Scientist: What is the target, and where is the site?

Colleague: It is a YgjP-like metallopeptidase domain-containing protein from Planctomycetia, possibly just one domain of it. The site spans a helix face and neighboring strands and loops.

Scientist: The target sequence is: MSVVTTIENGQPDGGYLLKYGRLDIPFKIEFQPRSQLTIHVHPEMRLEVLAPEHRSREAVLNRVEAKSAWIAKQWRYFERYQPTQPAREYNSGETHRYLGRQYRLRVTKSSEHSAKLSGKFLHVGQSDTSDHDATKKLVIDWYRQHADATFARRLALCLPKCRSLKLKSPPKISIRQMTRRWGSCTKAGNITLNLDLIRVPIHCIDYVIIHELCHLKIHDHSPKFYRTLTRILPDWETRKERLESQDWS

The starting design, a 93-residue minibinder, is: GLREENEDRHNLLMRALKLNDPDLYRLLKAYYRSFRRGEVSGGEMARAIDRSLAFFDELDDVLTADDSKSPAGQRRRREVLERSRRFGEALRQ

A model of the two together, with the target as the first chain:
Amino acid sequence: MSVVTTIENGQPDGGYLLKYGRLDIPFKIEFQPRSQLTIHVHPEMRLEVLAPEHRSREAVLNRVEAKSAWIAKQWRYFERYQPTQPAREYNSGETHRYLGRQYRLRVTKSSEHSAKLSGKFLHVGQSDTSDHDATKKLVIDWYRQHADATFARRLALCLPKCRSLKLKSPPKISIRQMTRRWGSCTKAGNITLNLDLIRVPIHCIDYVIIHELCHLKIHDHSPKFYRTLTRILPDWETRKERLESQDWS
Amino acid sequence: GLREENEDRHNLLMRALKLNDPDLYRLLKAYYRSFRRGEVSGGEMARAIDRSLAFFDELDDVLTADDSKSPAGQRRRREVLERSRRFGEALRQ
């Protein structure tokens, strides 16, 4: 079972390209005062290679090539969850979703910096309409405020459905921008929800919340996990299909 | 117990109401203070929390309806919020 594997140098930024079958995986080598080589595949589709200063580039590249099957497996796993849309520029007319519905960004000059959803638009007022960083901040702050409120109320509505989990108290929920997951649950029982979850339909938000609540008791995706999830939310498969059927960004 | 459950659910509800239903937020906050003073029973507080969540679920339905952006959808949103406010006012009685 041989997969053609090579590493190409000469990339424009001085990096390398791991070619594994049909995959092309860019990376750079960062030499640091450390004792061990670290190869980490990040959820945002970034291959990180941290090397001891005493190692030659050739030795590091040989190690990356030797780990290529593992790297490819992690890369394909995260690739399934990548957004397909280009990065947002926060220009007027750009489409942004909220609770499963599309709105267009409308940026207007105003002495008051604000963001407001009205009609078919997400309105942003700010003093310099060409300052896209300021627009981005107002939009993200608006989404974070609404995500905080929405996730709190959906958690409150979902918790009675989860009485069989016998949780002693509502879990702590944090909100972060995530690239590969809609949510996560730590061993300590802290739930993190993706900020982008505010863009999907309510019933999909509920599915993700209940999914992560189940992880407070069952830390894997075993048959027991799915039996528990099915008991609490019998239509979870329909909700999961809806969540995965399109790019909600 | 019920006292701790009411506190936990109240804290979640306050986060949920602040942005979308500020009138009920203010009124329910005052009602919770009455509960802490022993003027409102644990059962009464639990029912007030349940009813407040029902308004919120209804508001979410209106916000996500196909006609949510239309004048009719906007009127229904205002009507839910007005009923929610009247419920909160009744709690003061």

How should I read the outcomes?

Colleague: The structures and the direction of every binding change are computed, and none is confirmed by measurement.

Scientist: The first round puts F56A and K69G into the binder. What happens?

Colleague: The pair is predicted to improve binding and becomes the working design. The start cannot be placed reliably on the target, but now Ala56, in binder helix 3, rests against target Arg153, and loop residue Gly69 grazes target Gly119. Smaller side chains may let the binder settle closer, though neither mutation can be credited alone.

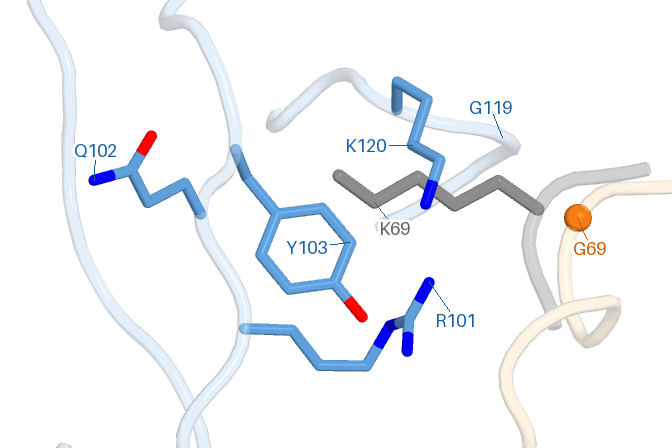
K69G near target Arg101, Gly119 and Lys120, with the old side chain gray, the new one orange and target residues blue. Only one of the repeated predictions is pictured each time, with dashes for its possible hydrogen bonds; the description keeps to bonds found in a majority of the models.

Scientist: What about L19D with S68D?

Colleague: That variant is predicted to bind far more weakly. In the binder's loops, Leu19 lies against target Gln145 and His146, and Ser68 brushes target Arg101. With the aspartates, no dependable pose remains, perhaps because a short, charged group replaces leucine's packing poorly.

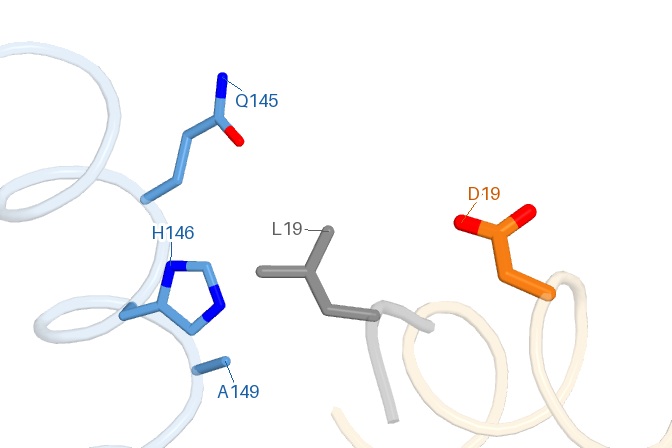
L19D overlaid on the earlier pose, beside target Gln145 and His146.

Scientist: And L12K with A56E?

Colleague: The calculation strongly disfavors them, and the placement becomes uncertain. Leu12, in binder helix 1, covers a nonpolar patch of target Ala152, Leu155 and Ala156, where burying lysine is probably costly. Glutamate may also crowd target Arg153 where binder Ala56 fits.

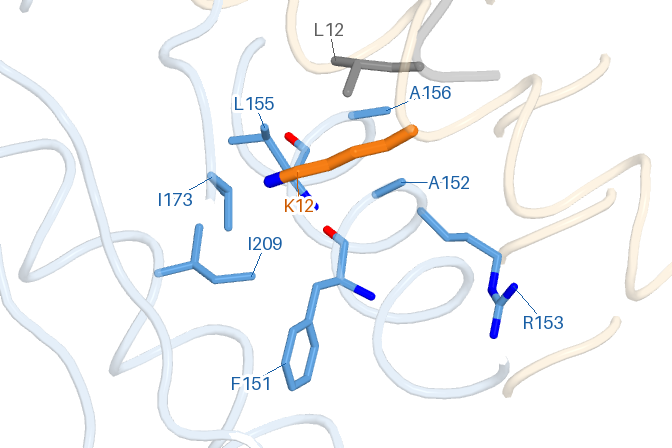
L12K on the earlier pose, with target Ala152, Leu155 and Ala156.

Scientist: How do L12A and A65D fare?

Colleague: They are predicted to impair binding greatly, leaving no clear pose. Alanine would cover less of that nonpolar patch, while aspartate alters binder loop residue Ala65, which has a backbone hydrogen bond with target Arg101. Either could be responsible.

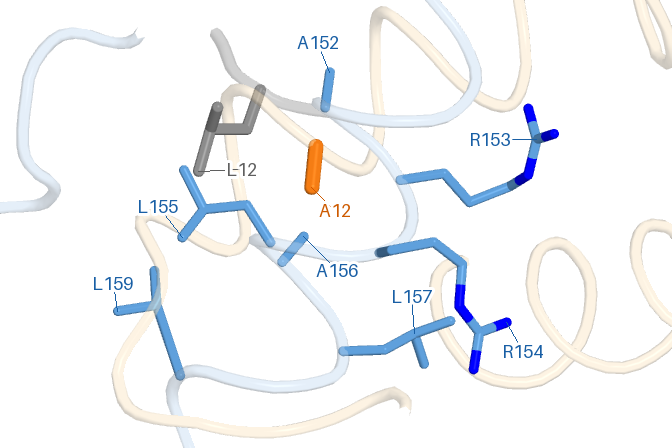
L12A superimposed on the earlier pose, near target Ala152, Leu155 and Ala156.

Scientist: What do A65G and D66M do?

Colleague: The result is expected to be a much weaker binder. Both loop positions have backbone hydrogen bonds with target Arg101, and binder Asp66 adds a salt bridge to it. Methionine removes the charge and glycine may loosen the loop, which could explain why the variant has no settled position.

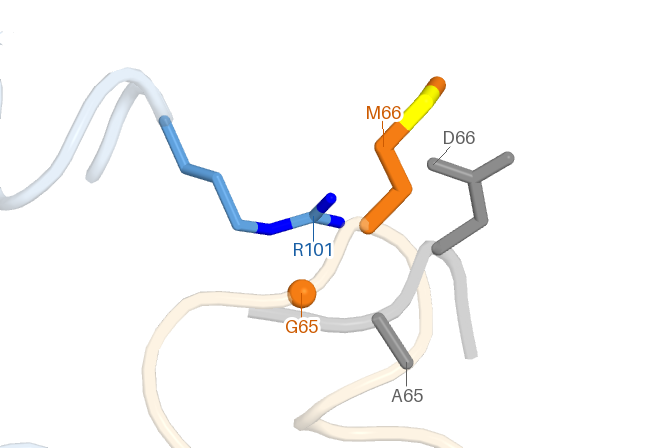
D66M and A65G laid onto the earlier pose, beside target Arg101.

Scientist: And D60E by itself?

Colleague: It is predicted to bind far more tightly and joins the working design. In binder helix 3, Asp60 touches target Ile202 and forms salt bridges with Arg153 and Arg154. Glu60 keeps the Arg153 bridge, packs against target Tyr98 and Leu99, and hydrogen-bonds to Tyr98. Its extra methylene plausibly supplies the reach.

Elsewhere, binder Glu5 gains a salt bridge to target Arg163, and binder Arg9 meets target Pro160 and the Ala156 backbone. Some contacts go, including binder Ala16's backbone hydrogen bond with target Arg153, so the benefit may reflect a wider adjustment.

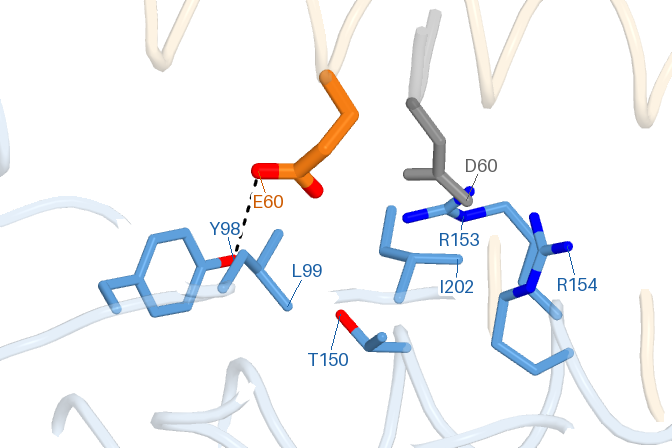
D60E among target Tyr98, Leu99, Arg153 and Arg154.

Scientist: What comes of D8A with A16W?

Colleague: Binding is predicted to be far weaker, with no trustworthy pose. In binder helix 1, Asp8 touches target Pro170 and Ala16 sits against target Arg153. Tryptophan may be too bulky for that space, but this round cannot separate the mutations.

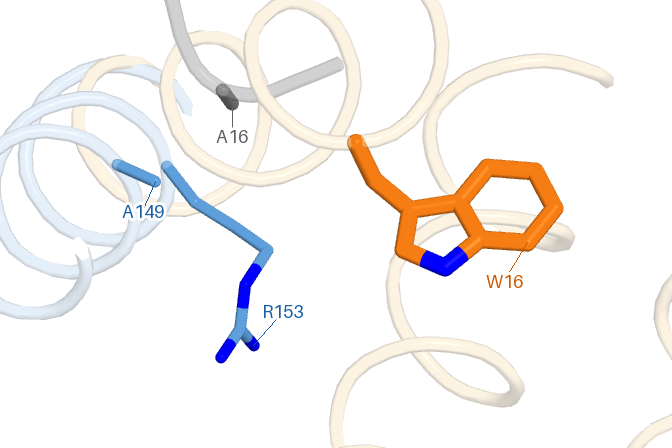
A16W on the earlier pose, next to target Ala149 and Arg153.

Scientist: And A16F with T64I?

Colleague: These are heavily disfavored by the calculation, which cannot place the variant. Another large ring at binder position 16 may crowd target Arg153. Binder Thr64, in helix 3, leans on target Tyr98 and has backbone hydrogen bonds with Arg101 and Tyr103, an arrangement the larger, nonpolar isoleucine could disturb.

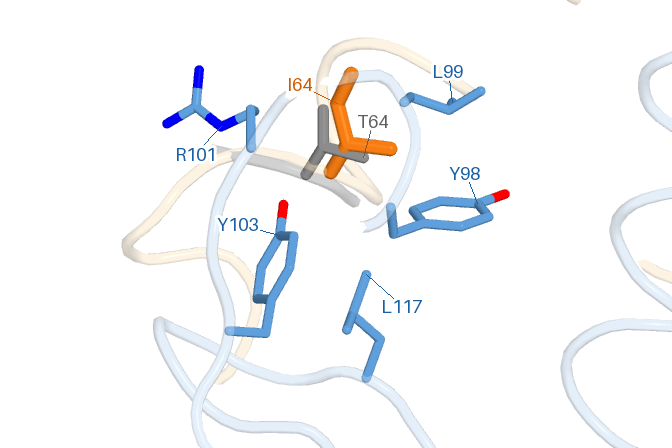
T64I overlaid on the earlier pose, near target Tyr98, Arg101 and Tyr103.

Scientist: How about L12A with G69D?

Colleague: This is expected to be a far weaker binder, although it keeps a pose. Binder Ala12 still touches target Ala152 and Ala156 but loses Leu155, while binder Asp69 lies more fully against target Ser118 and Gly119 than glycine does. Lost hydrophobic contact would fit every round that changes Leu12, though Asp69 may carry its own cost.

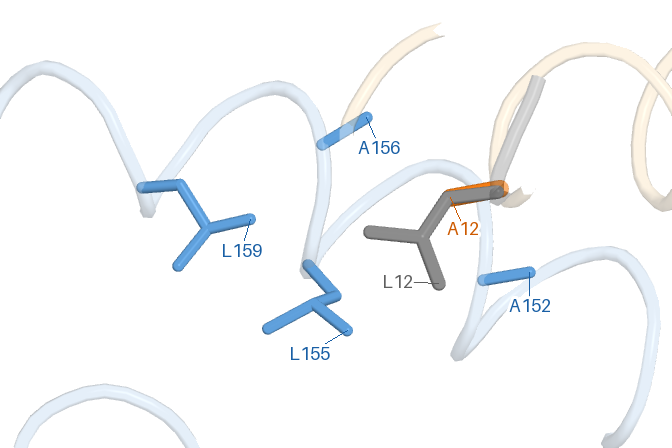
L12A facing target Ala152, Leu155 and Ala156.

Scientist: What follows from E5K and D8N?

Colleague: They are predicted to impair binding severely, and the pose becomes unreliable. Lysine reverses the charge of Glu5, in binder helix 1, probably turning attraction to target Arg163 into repulsion. The effect of asparagine, replacing the aspartate beside target Pro170, is unclear.

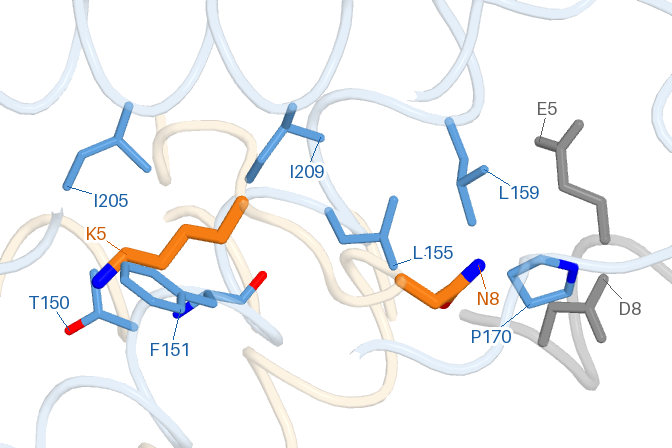
D8N and E5K on the earlier pose, with target Leu159 and Pro170.

Scientist: And R9Y with A56D?

Colleague: The variant is predicted to bind much more weakly and has no convincing placement. In binder helix 1, Arg9 hydrogen-bonds to the backbone of target Ala156 and touches Pro160, which a rigid tyrosine may not manage. An acid at binder position 56 might seem suited to target Arg153, yet neither pair containing one is favored.

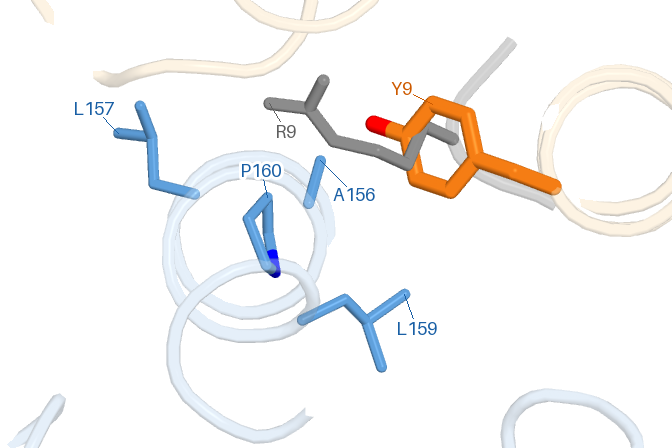
R9Y laid onto the earlier pose, by target Ala156 and Pro160.

Scientist: What does A65D do alone?

Colleague: It is strongly disfavored by the calculation. Binder Ala65 now only skims target Arg101 and Gly119, yet aspartate leaves no reliable pose. Such light contacts do not explain so large an effect. It does suggest that the earlier pairing with L12A need not have suffered through L12A alone.

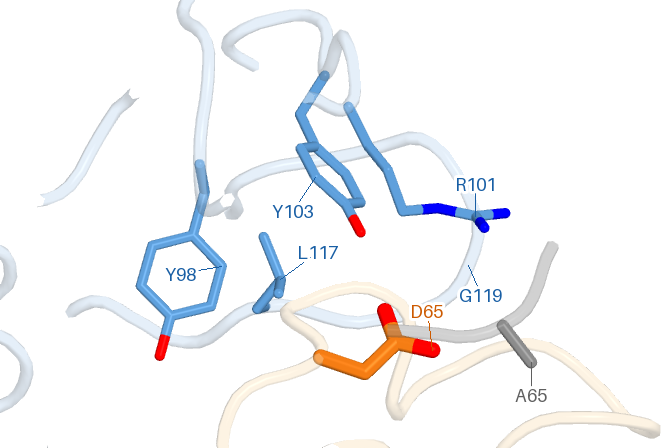
A65D superimposed on the earlier pose, near target Arg101 and Gly119.

Scientist: What about D8I and D57M?

Colleague: Much weaker binding is predicted. Binder Ile8 keeps target Pro170 and adds Leu159. However, Met57 in binder helix 3 trades aspartate's salt bridges with target Arg153 and Arg154 for contact with Leu157, and binder Glu60 stops packing against target Tyr98. The new nonpolar contacts seem not to repay those losses.

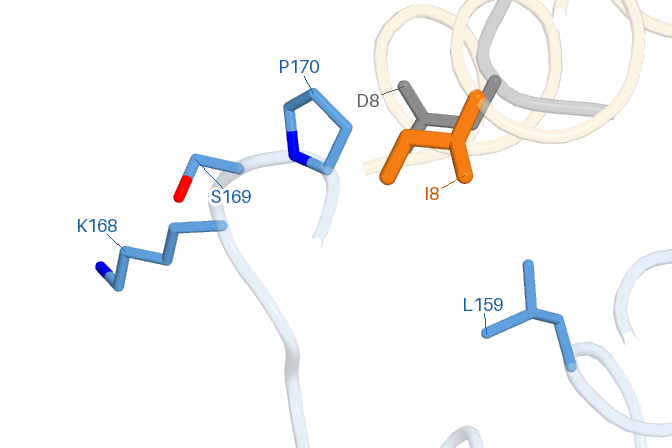
D8I beside target Leu159 and Pro170.

Scientist: And D8A with G42D?

Colleague: This is expected to be a stronger binder, and both mutations enter the working design. Binder Ala8 keeps the contact with target Pro170, while position 42, in binder helix 3, has no lasting target contact before or after. Binder Glu5 gains packing against target Pro160, and binder Arg9 against target Ala156. Removing a charge beside proline may help, but neither mutation is isolated. The result also points to tryptophan as the likelier problem in the D8A and A16W round.

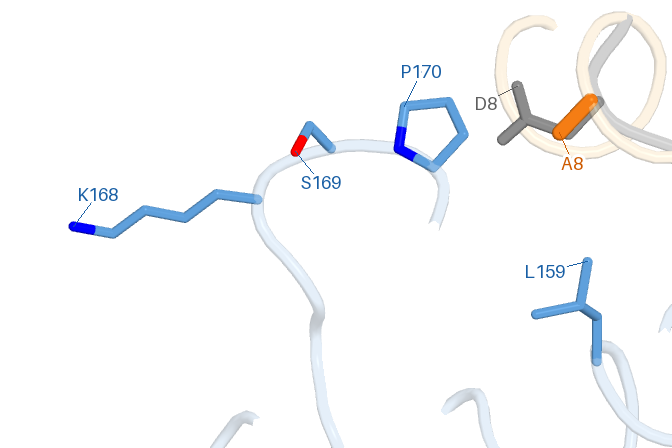
D8A beside target Leu159 and Pro170.

Scientist: How do E5K and R15M fare?

Colleague: They are predicted to impair binding greatly, with no dependable pose. Both remove salt bridges from binder helix 1: Glu5 pairs with target Arg163, and Arg15 with target Asp148 while resting on Ala152. Both E5K rounds fit a need for matching charges, although neither isolates it.

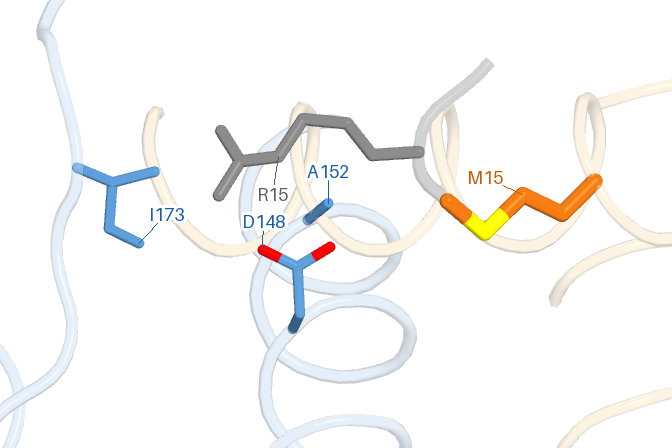
R15M on the earlier pose, near target Asp148 and Ala152.

Scientist: Which design ranks best overall?

Colleague: The one carrying D8A, G42D, F56A, D60E and K69G, which has a confidently modelled interface and is predicted to bind far more tightly than the start. Its sequence is: GLREENEARHNLLMRALKLNDPDLYRLLKAYYRSFRRGEVSDGEMARAIDRSLAFADELEDVLTADDSGSPAGQRRRREVLERSRRFGEALRQ

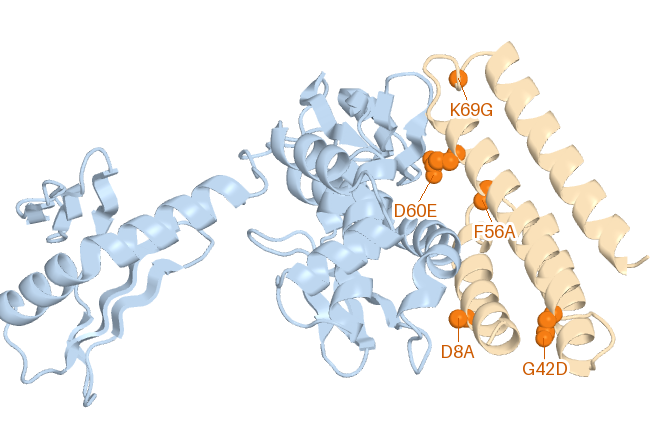
The whole final complex, with the target pale blue, the binder pale orange and side chains that differ from the start as orange spheres.

Scientist: So what does this target want from a binder?

Colleague: The predictions favor two helices combining nonpolar packing with matched charges. On binder helix 1, that means leucine at 12 for the patch around target Leu155, Glu5 and Arg15 opposite target Arg163 and Asp148, and Arg9 reaching the target backbone. On helix 3, they favor Leu53 against target Leu157, Asp57 paired with target Arg153 and Arg154, and Thr64 beside target Tyr98 and Arg101. The clearest preference is for glutamate at 60, long enough to reach both target Tyr98 and Arg153.

Small residues are favored at binder positions 8, 16, 56, 65 and 69. The calculations argue directly against aspartate at 65. On the less certain evidence of paired mutations, they also discourage aromatic rings at 9 or 16, acids at 19 or 56, shrinking or charging Leu12, and removing the salt bridges.